Designing a minibinder for a YkgJ family cysteine cluster protein

Target sequence: METDIDKIKKISKQKEKENWEFRSFLKTCDITDEKIDSIVHKLYRDIVSEIDCQKCANCCIEMVPNLDNEDIDKFSKGSGIPVAEFKSKYLIKNHESNDYTFDKMPCPFLKNNSCSCYAYRPKDCVAYPHLHKNDFTSRLINVIVNCSICPIVFNVFEGLKNEIPDYDQEENEDLY

Starting binder: GHPLLDFLRENSKELYNRLMSMAARYNMIPAALADFMFSMRGLDTEDVMRSGMSDEEKIAISKKAIEEFEELMR

Structure prediction before any mutation:
């Protein structure tokens, strides 16, 4: 299991072609979505037990969550920031939906490498990296994009390559 | 900062908001999404942003990359 962020970034860049080919394999193979989800869920449970996301804080530094109106109301009540002020000071609106996100990184509520609003986090912050959910293969573009930054996503995706029956990884002597 | 994100934030709020909204909607790291969108076109974000292209050319390239990713995700 690799947890060094710089090394993960390098490996993910080196494996970009391999990762897209693995996605194509997963989308076209005879293995059921339920079986793939089962393997992913097991890998996730094992790996998440060994990585402390509070010490990592990369998602708070590098990502922005989706917020619906329920999330905004909850955050406003918990923080004491009025809804109108929260929207105007911190959020941008998605022009194609009624949802919002933060206007920049890092998260403005990250303090001392920890979340200052933990009790009233948006649903996306609670659920990240979403690897406990079903339908993993519908999120493969997300996984490939995020594996360069998130040790949990990286190690689950690499582990899946080793656990999938009948998948032959390309020969890869490219470690320079 | 990420060079494409920094550029868009200063030079095209519309494209910045579109990129950030997609990143949030699909639970993607914005910097990694930016690099991915450019890589779909055979481009490197650092190389384009350091190039001698005008700001208008950089905006046009970025808009095209965003539109292609939006189409992919439909």

All structures and binding outcomes here are computer predictions, not laboratory measurements.

1. Problem: The starting binder is the first incumbent, the design to beat. Its Y26, in helix 2, makes a backbone hydrogen bond to target N142. Does the Y26H variant bind better or worse? Solution: Neither; predicted binding is about the same. H26 keeps the bond, probably because it does not depend on the side chain. The incumbent stays.

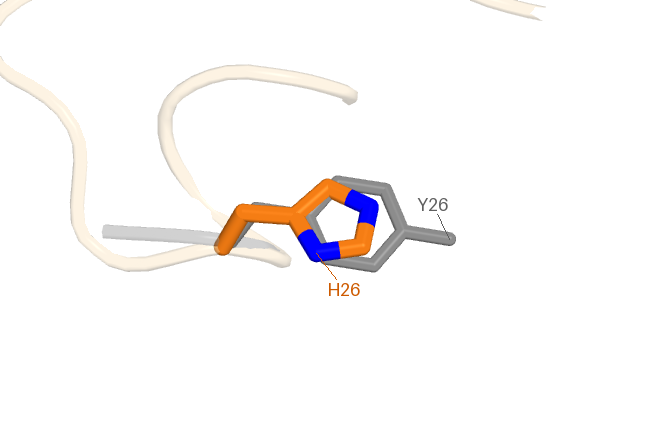
Y26H, with no target residue near enough to draw; close-ups show old side chains in gray, new ones in orange and target residues in blue. These views use one predicted model apiece and draw its polar contacts as dashes; the text goes by what most predictions agree on, which may be fewer bonds.

2. Problem: Binder A24, in helix 2, rests against target V64, N66 and T101, while M28, in the following loop, touches target I141, N142 and V145. Does A24P/M28I damage the interface? Solution: Yes, predicted binding suffers. P24 trades target T101 for P65, and I28 loses target I141. Proline may strain the helix, or the shorter isoleucine may fit poorly, but the effects cannot be separated. Neither is kept.

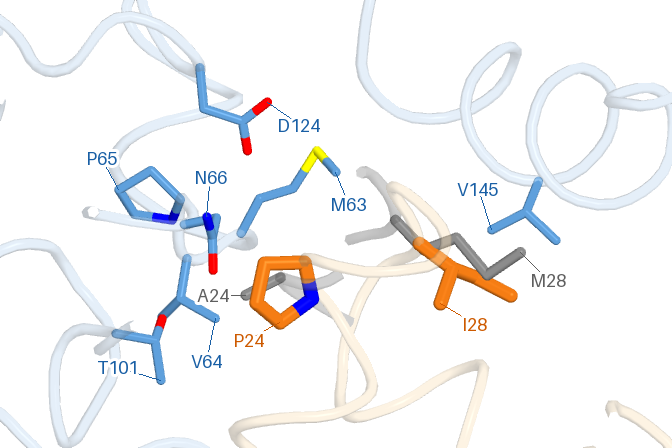
A24P/M28I with target V64, P65, N66, T101 and V145.

3. Problem: Binder A24 lies against target V64, N66 and T101, whereas F69, in helix 5, has no steady target contact. Would A24N/F69L give a stronger or weaker binder? Solution: Weaker, by prediction, so the incumbent stands. N24 hydrogen-bonds to the target's V64 backbone, and L69 still makes no steady contact. However, binder Y16 loses its bond to target D103, and binder N17 and M20 leave target I92. Either replacement may have shifted helix 2.

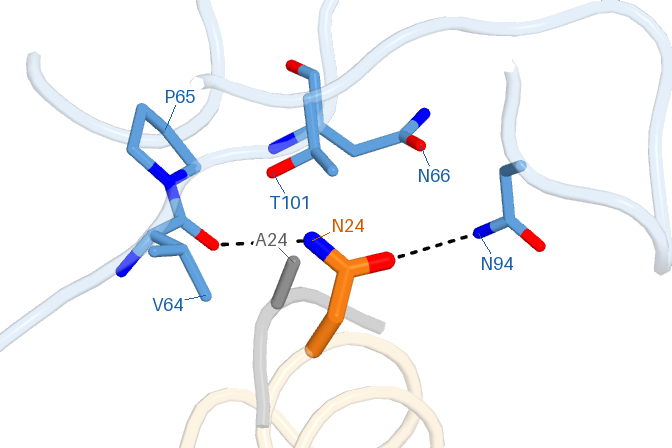
A24N with target V64, N66 and T101.

4. Problem: Binder R18, in helix 2, leans on target H95. What is the verdict on R18H: tighter, looser or the same? Solution: About the same in the model. H18 has no steady partner, while binder R9 gains a salt bridge to target D103. The arginine's contact seems dispensable, though the new bridge may compensate. The incumbent stays.

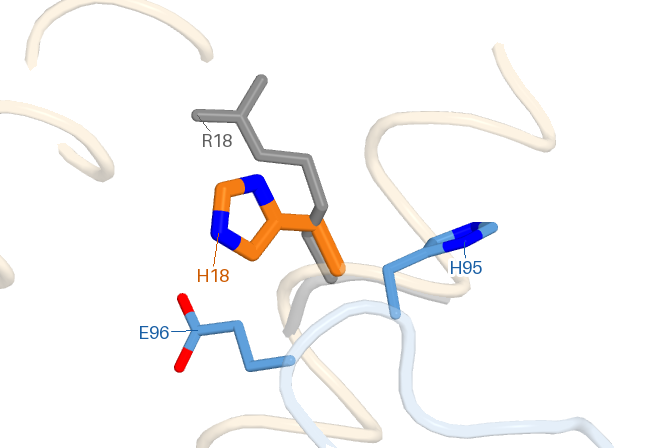
R18H with target H95 and E96.

5. Problem: Binder I29, in the loop between helices 2 and 3, touches target M63, N146 and I149, and its backbone hydrogen-bonds to N146. What is the expected outcome of I29S? Solution: Probably improved binding. S29 retains the N146 bond and I149 contact, gives up M63 and adds a hydrogen bond to the target's E62 backbone. A small hydroxyl side chain seems to suit this exposed backbone better than a branched hydrocarbon. This variant becomes the incumbent.

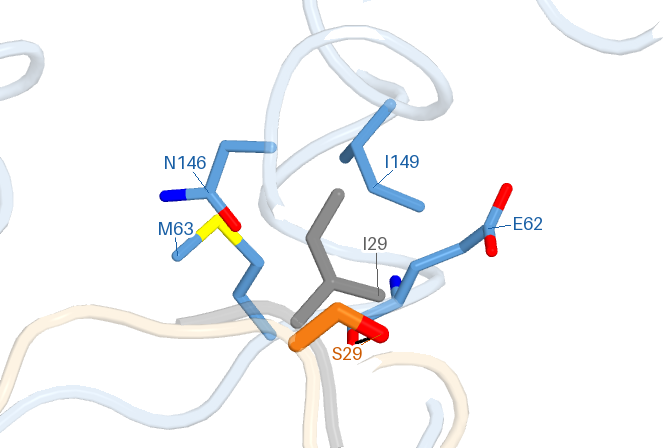
I29S with target E62, M63, N146 and I149.

6. Problem: In helix 2, binder Y16 touches target D103 and hydrogen-bonds to its backbone, while M20 nestles against target V64, I92 and K104. How does Y16W/M20I bind compared with the incumbent? Solution: It is predicted to bind more weakly and is dropped. W16 only grazes target I92 and D103, and I20 keeps target V64 but exchanges its other partners for T101. Losing either tyrosine's hydrogen bond or methionine's flexible reach could be responsible.

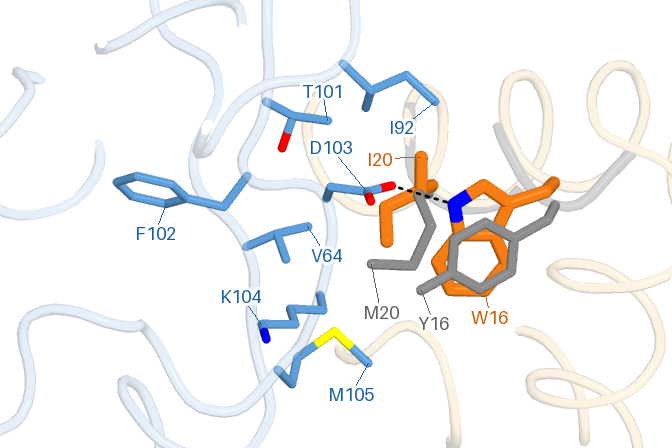
Y16W/M20I with target V64, I92, T101, D103 and K104.

7. Problem: In helix 3, binder L33 just brushes target V145, and F36 sits against target W20, I141 and V145. Does L33F/F36W bind better or worse than the incumbent? Solution: Worse; predicted binding drops. Both larger residues keep the same partners, so the contacts do not explain the loss, though crowding is possible. Neither is kept.

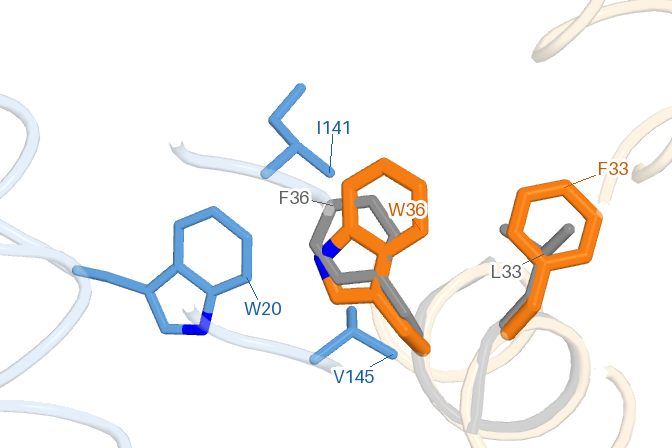
L33F/F36W with target W20, I141 and V145.

8. Problem: Binder A31, in helix 3, makes only glancing contact with target M105. Does A31T harm the interface? Solution: No, predicted binding holds. T31 hydrogen-bonds to target E62, as does binder S29. These bonds may merely repay the cost of displacing water from polar groups. The incumbent stays.

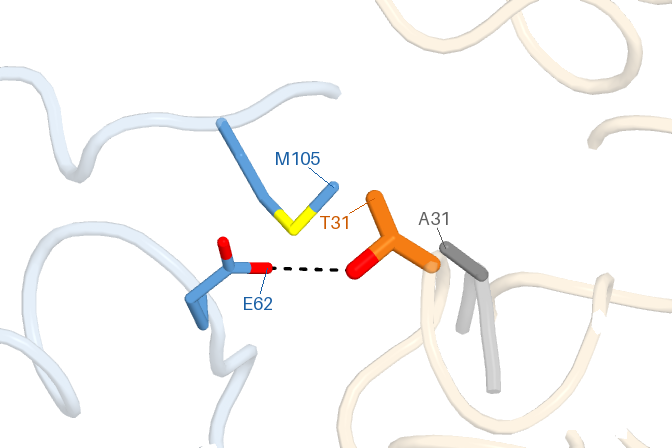
A31T with target E62 and M105.

9. Problem: Binder Y26 bonds through its backbone to target N142, and F36 contacts target W20, I141 and V145. Would Y26H/F36V make a stronger or weaker binder? Solution: Stronger, according to the model. H26 keeps the bond, and V36 touches only target V145. Elsewhere, binder R18 and S21 engage target H95, and S29 settles against target E62. Y26H alone made little difference on the starting design, which points to reduced bulk at 36 letting the binder seat better, although F36V is never tested alone. Both replacements join I29S in the new incumbent.

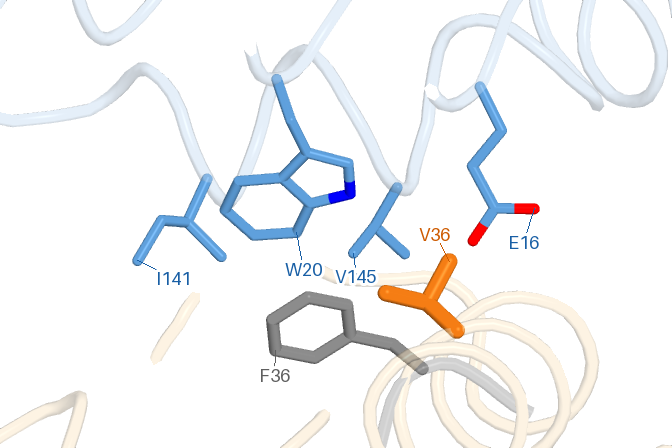
F36V with target W20, I141 and V145.

10. Problem: In helix 3, binder V36 touches target V145, and M40 touches target W20. Is binding with V36I/M40F tighter, looser or the same? Solution: Much the same, by prediction. I36 also reaches target I144 and F40 stays on W20, but binder F69 loses target I141. This greasy surface appears to tolerate the pair without rewarding it. The incumbent stays.

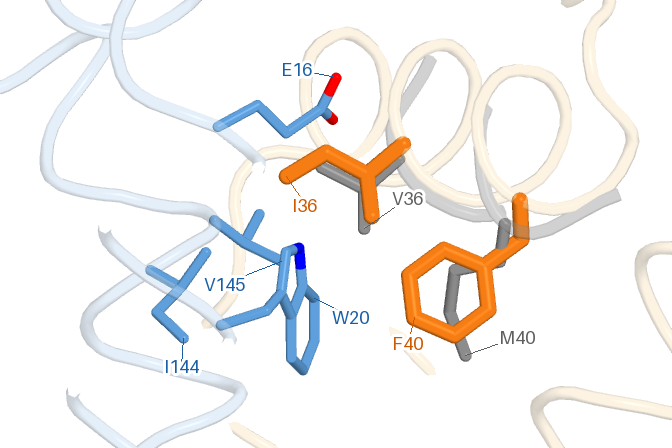
V36I/M40F with target W20, I144 and V145.

11. Problem: Binder S29 hydrogen-bonds to the target's E62 backbone, touches target E62 and I149, and bonds through its own backbone to target N146. What is expected of S29V? Solution: Greatly diminished binding in the model, so serine stays. V29 keeps the N146 bond and adds packing against target M63 and N146, but has no hydroxyl for E62. Binder R18 and S21 also lose target H95, and P30 loses target V64. A side chain branching beside the backbone may fit this loop badly.

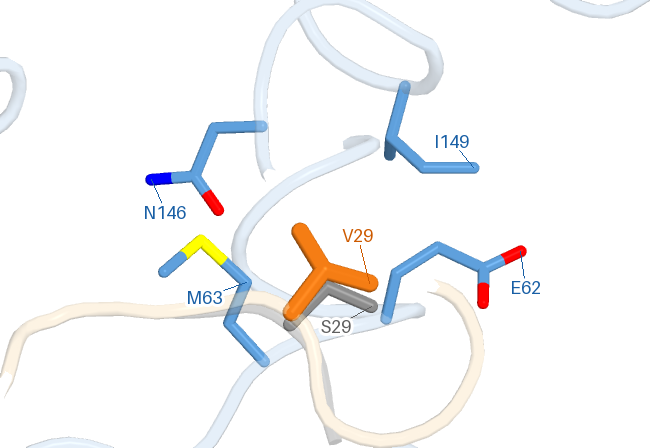
S29V with target E62, M63, N146 and I149.

12. Problem: Binder M28 lies across target I141, N142 and V145. How does M28F compare with the incumbent? Solution: It is predicted to bind far more weakly and is discarded. F28 has the same partners, while binder S29 stops packing against target E62 and N27 gains a hydrogen bond to target D124. These changes hardly explain so large a loss; perhaps the rigid ring displaces the loop where methionine can bend.

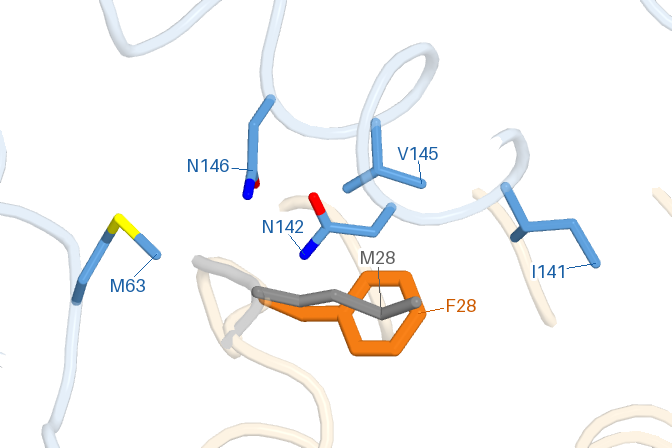
M28F with target I141, N142 and V145.

13. Problem: Binder S29 contacts target E62, N146 and I149. Does S29I, restoring the original residue, bind better or worse than the incumbent? Solution: Much worse, the model predicts. I29 regains target M63 but loses the E62 hydrogen bond, and binder P30 leaves target V64. Isoleucine branches where valine does, supporting the idea that this shape fits poorly. Serine stays.

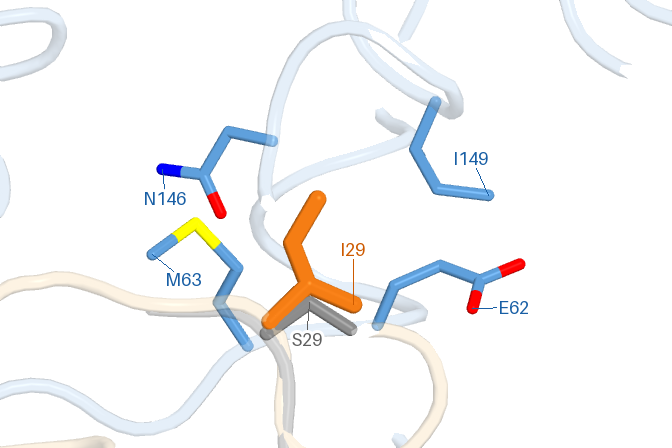
S29I with target E62, M63, N146 and I149.

14. Problem: Binder S29 has hydrogen bonds to target E62 and N146 and touches target I149. Does S29F damage the interface? Solution: No, predicted binding holds. F29 loses the E62 bond but keeps the N146 bond, and spreads over target N58, C59, E62, M63, Y128, N146, I149 and C150. This broad packing plausibly offsets the missing hydroxyl, as valine and isoleucine cannot. Binder P30 again leaves target V64, so that separation alone is unlikely to explain their losses. The incumbent stays.

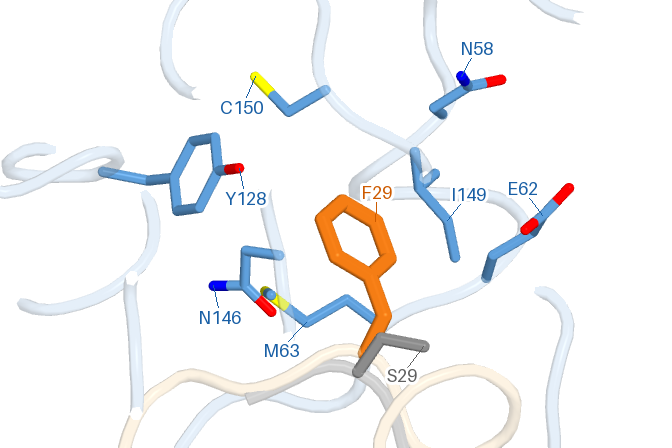
S29F with target N58, E62, M63, Y128, N146, I149 and C150.

15. Problem: Binder N17, in helix 2, skims target I92, and A32, in helix 3, rests on target V145. Would N17Q/A32E give a stronger or weaker binder? Solution: Weaker in the prediction, so neither is kept. Q17 bonds to the target's K93 backbone. E32 forms a salt bridge with target K9, bonds to target S148 and touches I149, but sits near the negative target E62. Binder M20 loses target M105, and S29 stops packing against E62. Repulsion may outweigh the new bonds, though N17Q could also contribute.

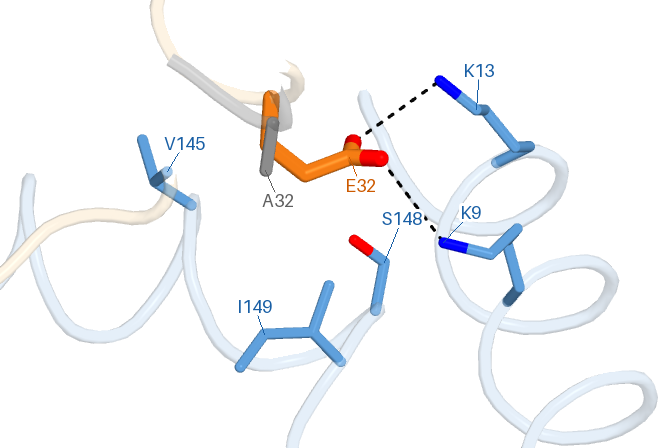
A32E with target K9, V145, S148 and I149.

The best design overall is variant 9, carrying Y26H/I29S/F36V. It has a confidently modelled interface and is predicted to bind far better than the start.

Final binder: GHPLLDFLRENSKELYNRLMSMAARHNMSPAALADVMFSMRGLDTEDVMRSGMSDEEKIAISKKAIEEFEELMR

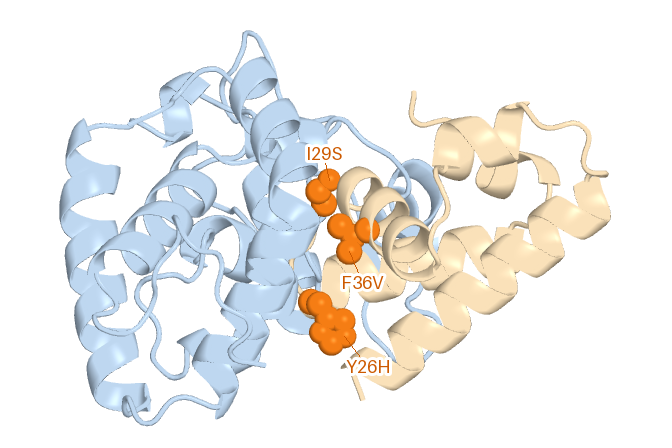
The final complex, with the target pale blue, the binder pale orange and side chains differing from the start as orange spheres.

The predictions favor a binder whose residues 26 to 29 make backbone hydrogen bonds to target N142 and N146. Position 26 accepts tyrosine or histidine, while 28 does best as flexible methionine against target I141 and V145. Position 29 favors serine bonded to the target's E62 backbone, with phenylalanine a comparable alternative.

On evidence from paired replacements, the predictions also favor keeping binder Y16 at target D103, M20 against target V64 and I92, small alanines at 24 and 32, and a modest hydrophobic side chain at 36 against target V145. They argue against valine or isoleucine at 29 and phenylalanine at 28 and, less certainly, against proline or asparagine at 24, added aromatic bulk at 33 and 36, and negative charge at 32 near target E62.